Nanobody variants against a Massilia lysozyme inhibitor

The target is a lysozyme inhibitor from Massilia: MAAATCSLLPAGAESLCAPHEPVVFACHVGTKIVSLCRPAEGEGVLSYRFGRPAALEMRYPEPGRPVRSAFTVSTLPLVGGGETTVAFERGGYTYTVYSRVARGADGATPEFEDGLLVKRRGKVVSKLRCEDGGEGFREPVAEWKMK

The starting nanobody, numbered sequentially along its chain: EVQLVESGGGLVQPGGSLRLSCAASGRISSNANMAWYRQAPGKGRELVAGILASGLTDYADSVKGRFTISRDNAKNTLYLQMNSLRPEDTAVYYCVAQRFPGGSSSGEFYFGKRYWGQGTLVTVSS

Modelled complex:
């Protein structure tokens, strides 16, 4: 009985996705994690999660509350790369998970930035940058979610 | 899946040289941007040098003229030659790569997963 625990896994969670859910996006912002998770198989929707591994603060869409076209996905080409965003609106706020690679302001070196941007009425109220560089979107964030 | 493994770090005196290597497994080389970042204790990761898929290179101002980035596509390996090393170059050096696939077959646009190595420590000290 006691030997059956998976207690040794994982001491520090890398995402807030369930073990069976492919991780589309995950990064640490301080002691918290931003994650986008997709269903393992079949039809389903992308799920946004934010918080600590033991204390989830936000899940969108909420369980039992389906939302049609919950996420807006955008990809903008940039010099030296591009930016992909996955955004949703909740409670008068716009939450944007982004991954950006482009040449810096001096036009010379590639800069990588992943993070979470929160706006209300068009104004930035929070911007959380991923620590440790981030991995971007780990698989295509399909416009299929809007179909 | 891609793995990046850095090597070549070590202890060196000021004014010395080191050459870092980053071996990539998997299919990453010809259409990826690659770069070296470094992270000193208590600081965030900062860009050191980059090489675009086009072959264009550039450097942070603090290392221009001292460091040279290059890659060997046949060996799937990225290099950083570091000359005239200074104590402030002390850091863990990371290799990073991200492919830029074109438009998707389903009309999606996807820039590929970004891969980081585990890092190699460079210490510049008397």
């Amino acid at each position: 009985m006691a030997a059956a625990t998976c207690s040794l896994l994982p001491a520090g969670a890398e995402s807030l996705c369930a073990p069976h859910e492919p991780v589309v996006f995950a990064c640490h912002v301080g002691t918290k994690i931003v994650s986008l998770c997709r269903p393992a198989e079949g039809e389903g929707v992308l799920s946004y999660r934010f918080g600590r591994p033991a204390a989830l603060e936000m899940r969108y869409p909420e369980p039992g509350r389906p939302v049609r076209s919950a996420f807006t996905v955008s990809t903008l080409p940039l010099v030296g790369g591009g930016e992909t965003t996955v955004a949703f609106e909740r409670g008068g706020y716009t939450y944007t998970v982004y991954s950006r690679v482009a040449r810096g302001a001096d036009g010379a070196t590639p800069e990588f930035e992943d993070g979470l941007l929160v706006k209300r009425r068009g104004k930035v109220v929070s911007k959380l940058r991923c620590e440790d560089g981030g991995e971007g979107f780990r698989e295509p964030v399909a416009e299929w979610k809007m179909k | 899946e891609v793995q990046l493994v850095e090597s070549g770090g070590g202890l060196v005196q000021p004014g010395g040289s080191l050459r870092l290597s980053c071996a990539a497994s998997g299919r990453i080389s010809s259409n990826a941007n690659m770069a070296w970042y470094r992270q000193a204790p208590g600081k965030g990761r900062e860009l050191v040098a980059g090489i675009l898929a086009s072959g264009l290179t550039d450097y942070a101002d603090s290392v221009k003229g001292r460091f040279t980035i290059s890659r060997d596509n046949a060996k799937n390996t990225l290099y950083l030659q570091m000359n005239s090393l200074r104590p402030e170059d002390t850091a863990v050096y990371y290799c990073v790569a991200q492919r830029f696939p074109g438009g998707s077959s389903s009309g999606e646009f996807y820039f590929g997963k970004r891969y980081w190595g585990q890092g190699t420590l460079v210490t510049v000290s008397s």

Every structure and outcome here is a computed prediction, not a laboratory measurement.

The first design changes the binder by L52->F/F109->S. L52 in CDR2 rests on target P110, and F109 in CDR3 on target T75. The pair makes for a better predicted binder and becomes the working design. F52 additionally reaches target G80 and R103, while S109 stays against T75 and adds a backbone hydrogen bond to it. Either change could account for the gain.

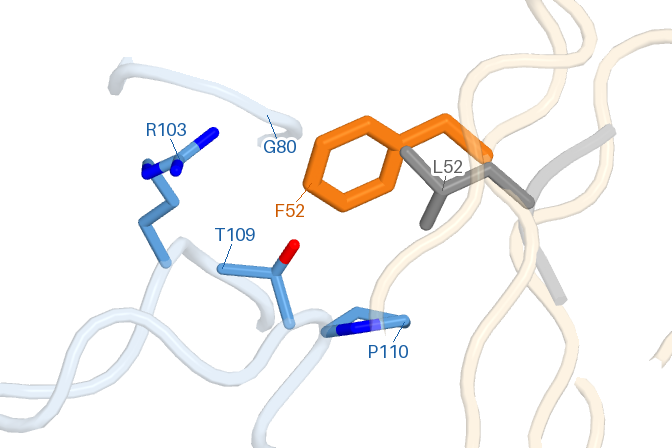
L52->F, with the old side chain gray, the new one orange, and target G80, R103, T109 and P110 blue. These views use one predicted model apiece and draw its polar contacts as dashes; a bond that most other predictions lack is treated as absent in the text.

F111->H/G112->E alters CDR3, where F111 lies against target G81, G82, E83 and V101 and bonds through its backbone to T84. Binder G112 grazes target F137. Compared with the working design, the prediction is far worse. No reliable pose emerges, perhaps because polar groups suit this partly nonpolar patch poorly or glutamate lacks room.

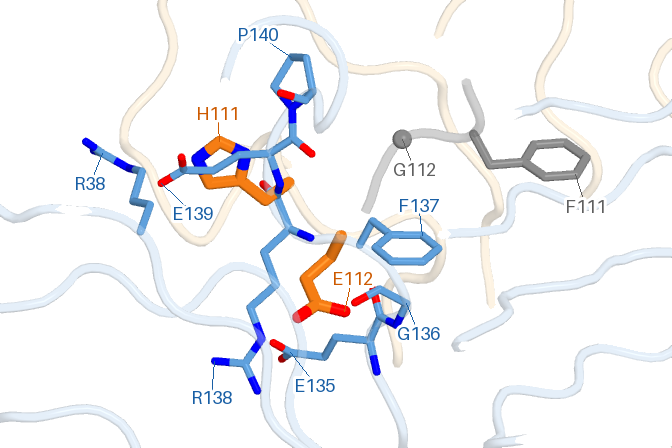
F111->H/G112->E overlaid on the earlier pose, near target E135, F137, R138 and P140.

A35->W/G112->V enlarges binder A35 in CDR1 and G112, which brush target F112 and F137 respectively. Should it be adopted, the target is expected to be held far more weakly. The complex cannot be modelled with confidence, and crowding at either site is plausible.

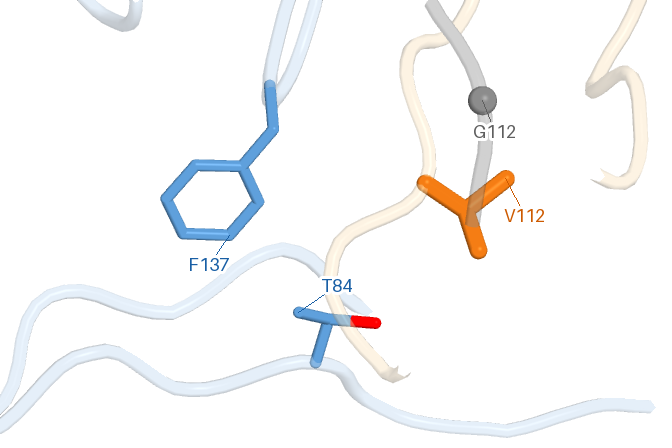
G112->V overlaid on the earlier pose, beside target T84 and F137.

N33->V/G50->A replaces N33 in CDR1, which hydrogen-bonds to the target G80 backbone and touches V101, and G50 in CDR2, which skims target T109 and P110. Predicted association is favored over the working design, and both changes are kept. V33 meets target V101 and F112, A50 meets target P110, and binder A35 settles against F112. Added nonpolar contact may outweigh the lost hydrogen bond.

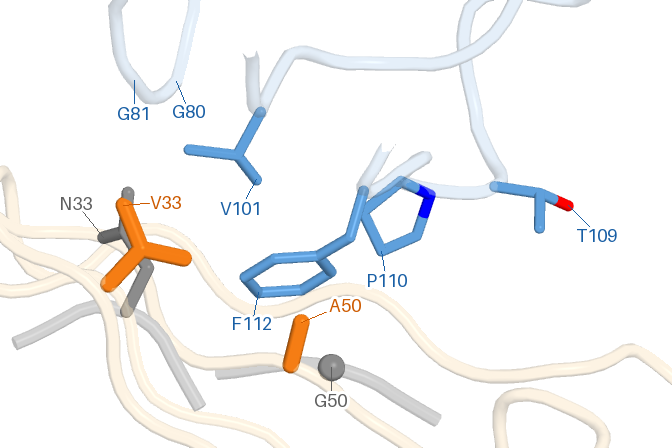
N33->V/G50->A among target G80, V101, P110 and F112.

V96->Y/F100->W enlarges two CDR3 residues, V96 against target F112 and F100 against target G81 and G82. This binder greatly underperforms the working design in predicted binding. It has no dependable pose, suggesting that at least one of the bulkier side chains does not fit.

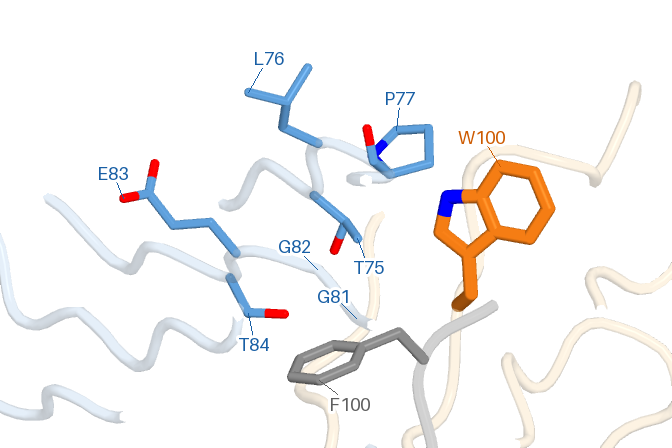
F100->W near target T75, P77, G81 and G82.

Next is S109->H/R114->S. Binder S109 now only brushes target P140 and A142. R114 in CDR3 forms a salt bridge with target D114, hydrogen-bonds to S99 and the backbones of G134 and E135, and lies against F112 and E135. Predicted affinity worsens sharply, with no convincing pose. Losing the arginine's network is the likely cause, though the histidine may contribute.

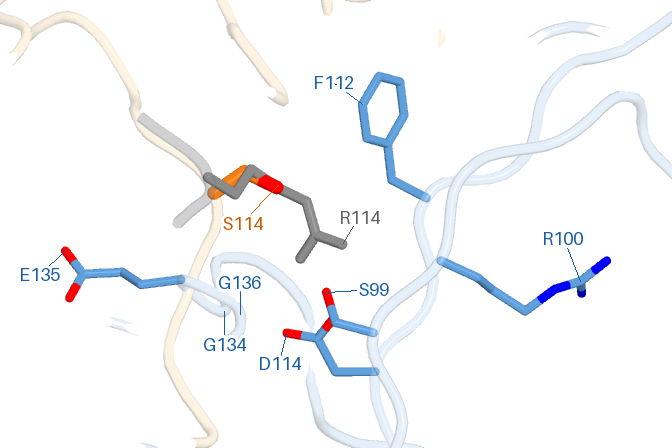
R114->S overlaid on the earlier pose, with target S99, F112, D114 and E135.

S104->D/R114->P replaces the same arginine along with binder S104, which grazes target T75. It makes for a far worse predicted binder, whose placement is uncertain. Proline has neither the charge to pair with target D114 nor a backbone NH to donate, which could explain the result, but the effect of the new aspartate is not separated.

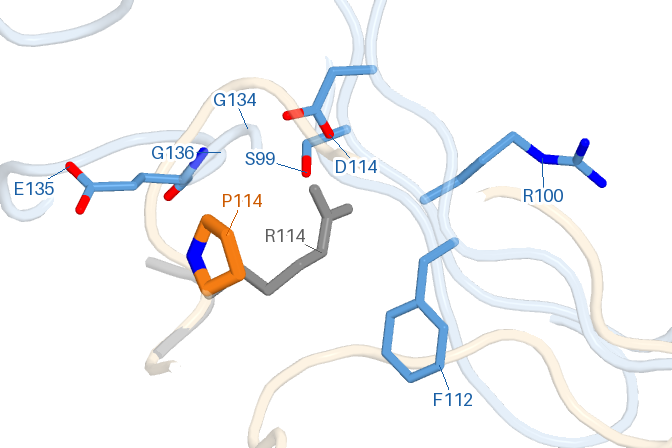
R114->P overlaid on the earlier pose, with target S99, D114, G134 and E135.

A50->G removes the binder methyl group resting on target P110. Relative to the working design, the prediction is better, and glycine is carried forward. G50 hardly reaches P110, but binder V33 now does, and binder D58 gains contact with target T109. The smaller residue may let its neighbors sit closer. The earlier gain from N33->V/G50->A therefore appears to belong to the valine.

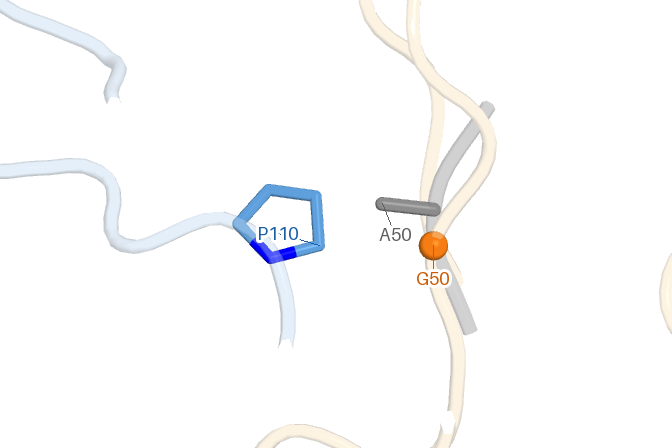
A50->G beside target P110.

A35->L lengthens the binder side chain lying against target F112. With this change, the target is expected to be held much more weakly. No trustworthy pose results. Together with the design containing W35, this suggests that the space beside F112 admits only a small residue.

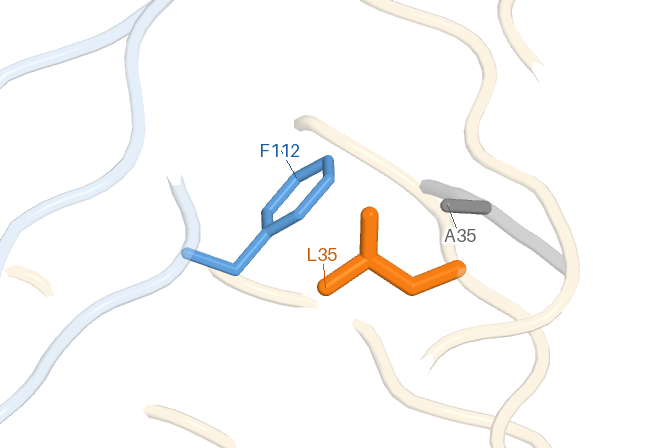
A35->L beside target F112.

Y110->V replaces a CDR3 tyrosine that leans on target P140. Modelled association is disfavored relative to the working design, so tyrosine stays. V110 touches target T75 instead, and its short side chain probably cannot cover the surface available to the ring.

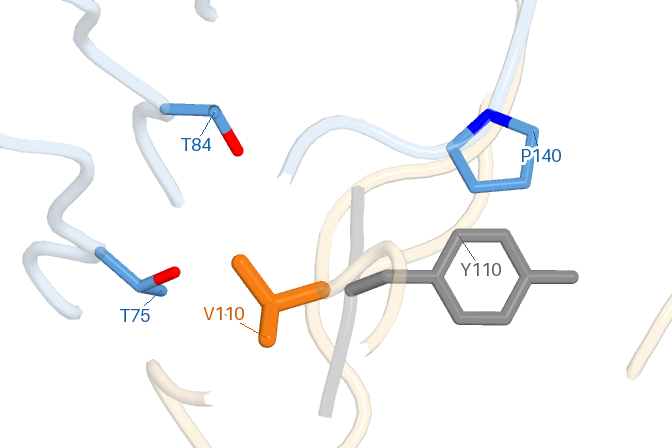
Y110->V with target T75, T84 and P140.

R114->K keeps the binder's positive charge opposite target D114, where the arginine now also bonds to the target R100 backbone. This binder underperforms the working design in predicted binding. Lysine retains the salt bridge and the contacts with target F112 and E135, but trades hydrogen bonds to S99, R100 and G134 for bonding to the G133 backbone. Charge alone seems not to replace arginine's branched set of donors.

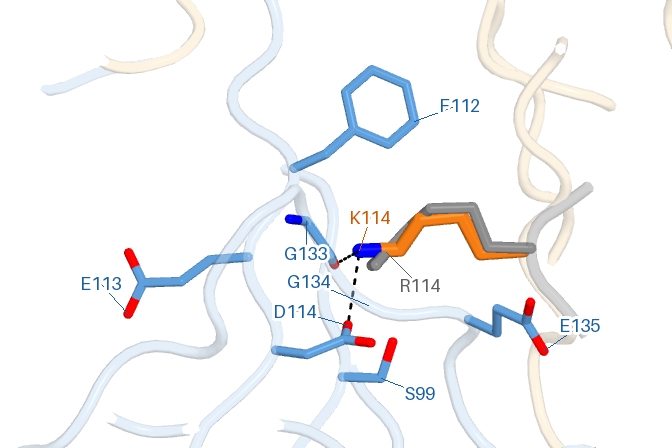
R114->K among target S99, F112, D114, G133 and E135.

Y59->S trims a CDR2 residue in only glancing contact with target T109. Predicted affinity is about the same, and the change is not kept. Serine is just as peripheral, which may explain the tolerance, although binder F52 picks up contact with target A108 and T109.

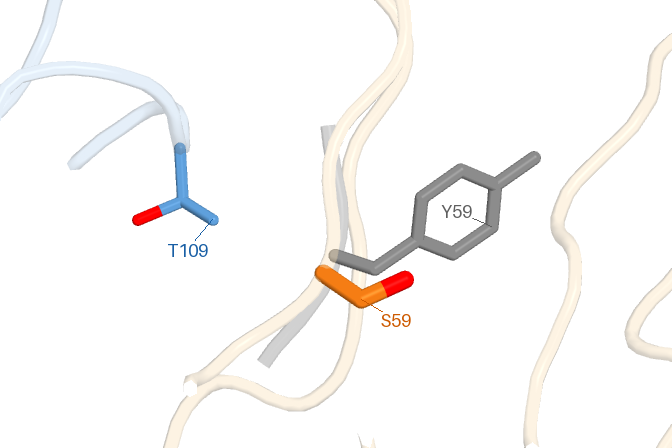
Y59->S beside target T109.

S54->D/F111->L changes S54 in CDR2, which has no consistent partner, and binder F111, now against target T84, F137 and P140. The pair makes for a better predicted binder and joins the working design. L111 lies on target G82, E83 and R100 and bonds through its backbone to T84, which binder Y110 now touches too. D54 still lacks a steady partner, so the contacts hint at a better fit for leucine, but neither change is tested alone.

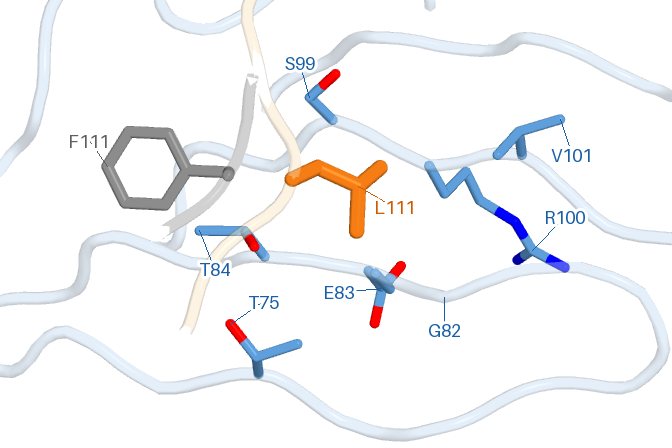
F111->L among target G82, E83, T84 and R100.

D58->N neutralizes a CDR2 residue that rests on target A108 and T109 and hydrogen-bonds to the T109 backbone. Set against the working design, it is predicted to bind better and is kept. N58 loses that bond but extends its contact to target P110. Binder D54 now forms a salt bridge with target R103, while binder F52 and Y110 reach target A108 and V73 respectively. The neutral amide may let CDR2 settle more favorably along this target loop.

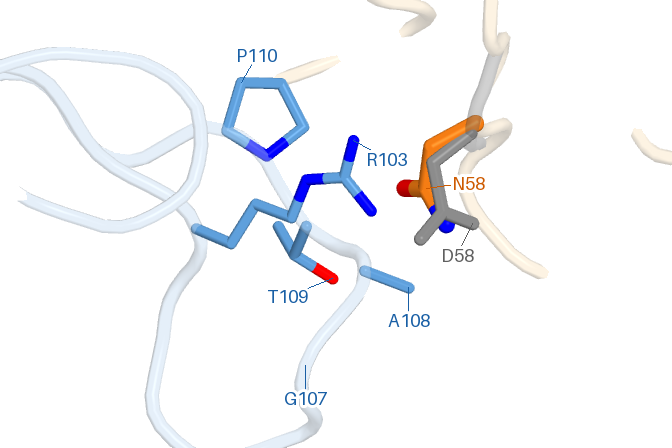
D58->N with target R103, A108, T109 and P110.

V33->M/L111->G lengthens binder V33, against target V101 and F112, and removes the leucine side chain from target G82, E83 and R100. If it is adopted, the predicted hold on the target is far weaker. M33 adds contact with target A102 and P110, while G111 keeps only the backbone bond to target T84. Lost packing and a looser CDR3 may be responsible, though methionine could also disturb the fit.

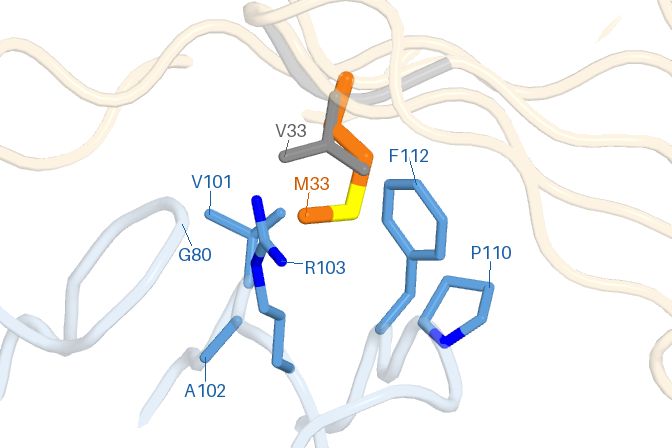
V33->M among target V101, A102, P110 and F112.

Y110->R/R114->Y exchanges binder Y110, now against target V73, T84, V141 and A142, with the arginine paired to target D114. Predicted association is strongly disfavored relative to the working design, and no credible pose is found. Both positions also fare worse when changed singly to other residues, so both changes may contribute.

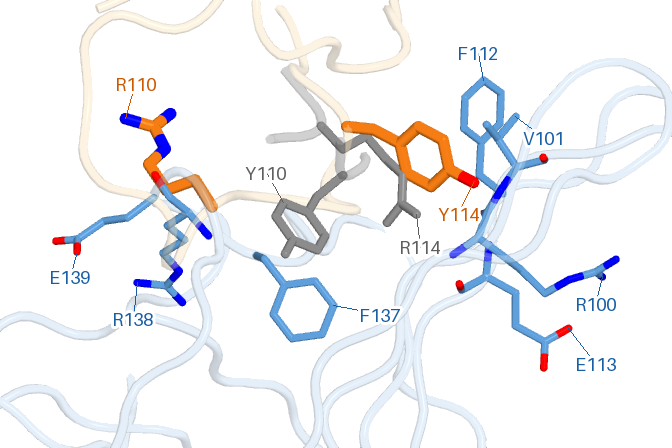
Y110->R/R114->Y overlaid on the earlier pose, near target R100, F112, F137 and R138.

The best design carries N33->V/L52->F/S54->D/D58->N/F109->S/F111->L, has a confidently modelled interface, and ranks far above the start in predicted binding: EVQLVESGGGLVQPGGSLRLSCAASGRISSNAVMAWYRQAPGKGRELVAGIFADGLTNYADSVKGRFTISRDNAKNTLYLQMNSLRPEDTAVYYCVAQRFPGGSSSGESYLGKRYWGQGTLVTVSS

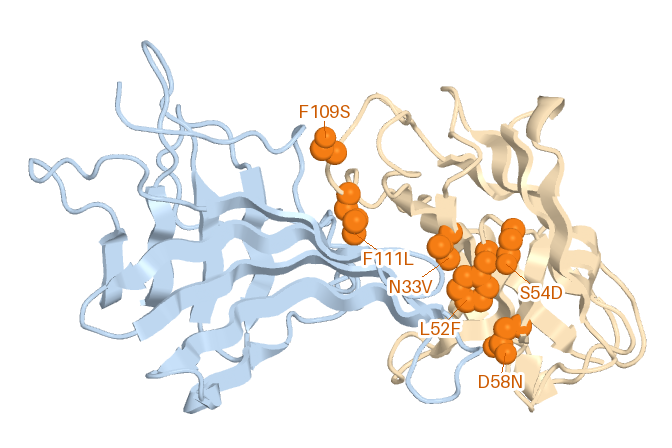
The final complex, with the target pale blue, the binder pale orange and side chains that differ from the start as orange spheres.

The predictions favor a binder that surrounds target F112 with V33, A35, Y37 and V96 and keeps arginine at 114, where it pairs with target D114 and hydrogen-bonds to S99 and nearby backbone. Elsewhere in CDR3, they prefer tyrosine to valine at 110, and the best design has leucine at 111 along the target strand at G82 to T84, with serine at 109 bonding through its backbone to target T75. In CDR2 they favor glycine at 50 and asparagine at 58 beside target P110. Aromatic F52 and acidic D54 of the binder meet target R103, though each is tested only alongside another change.

The clearest things to avoid in the binder are bulk at 35 and replacing R114, even with lysine. Larger residues at 96, 100 or 112, and histidine or glycine at 111, also look unfavorable, but that evidence comes only from paired changes.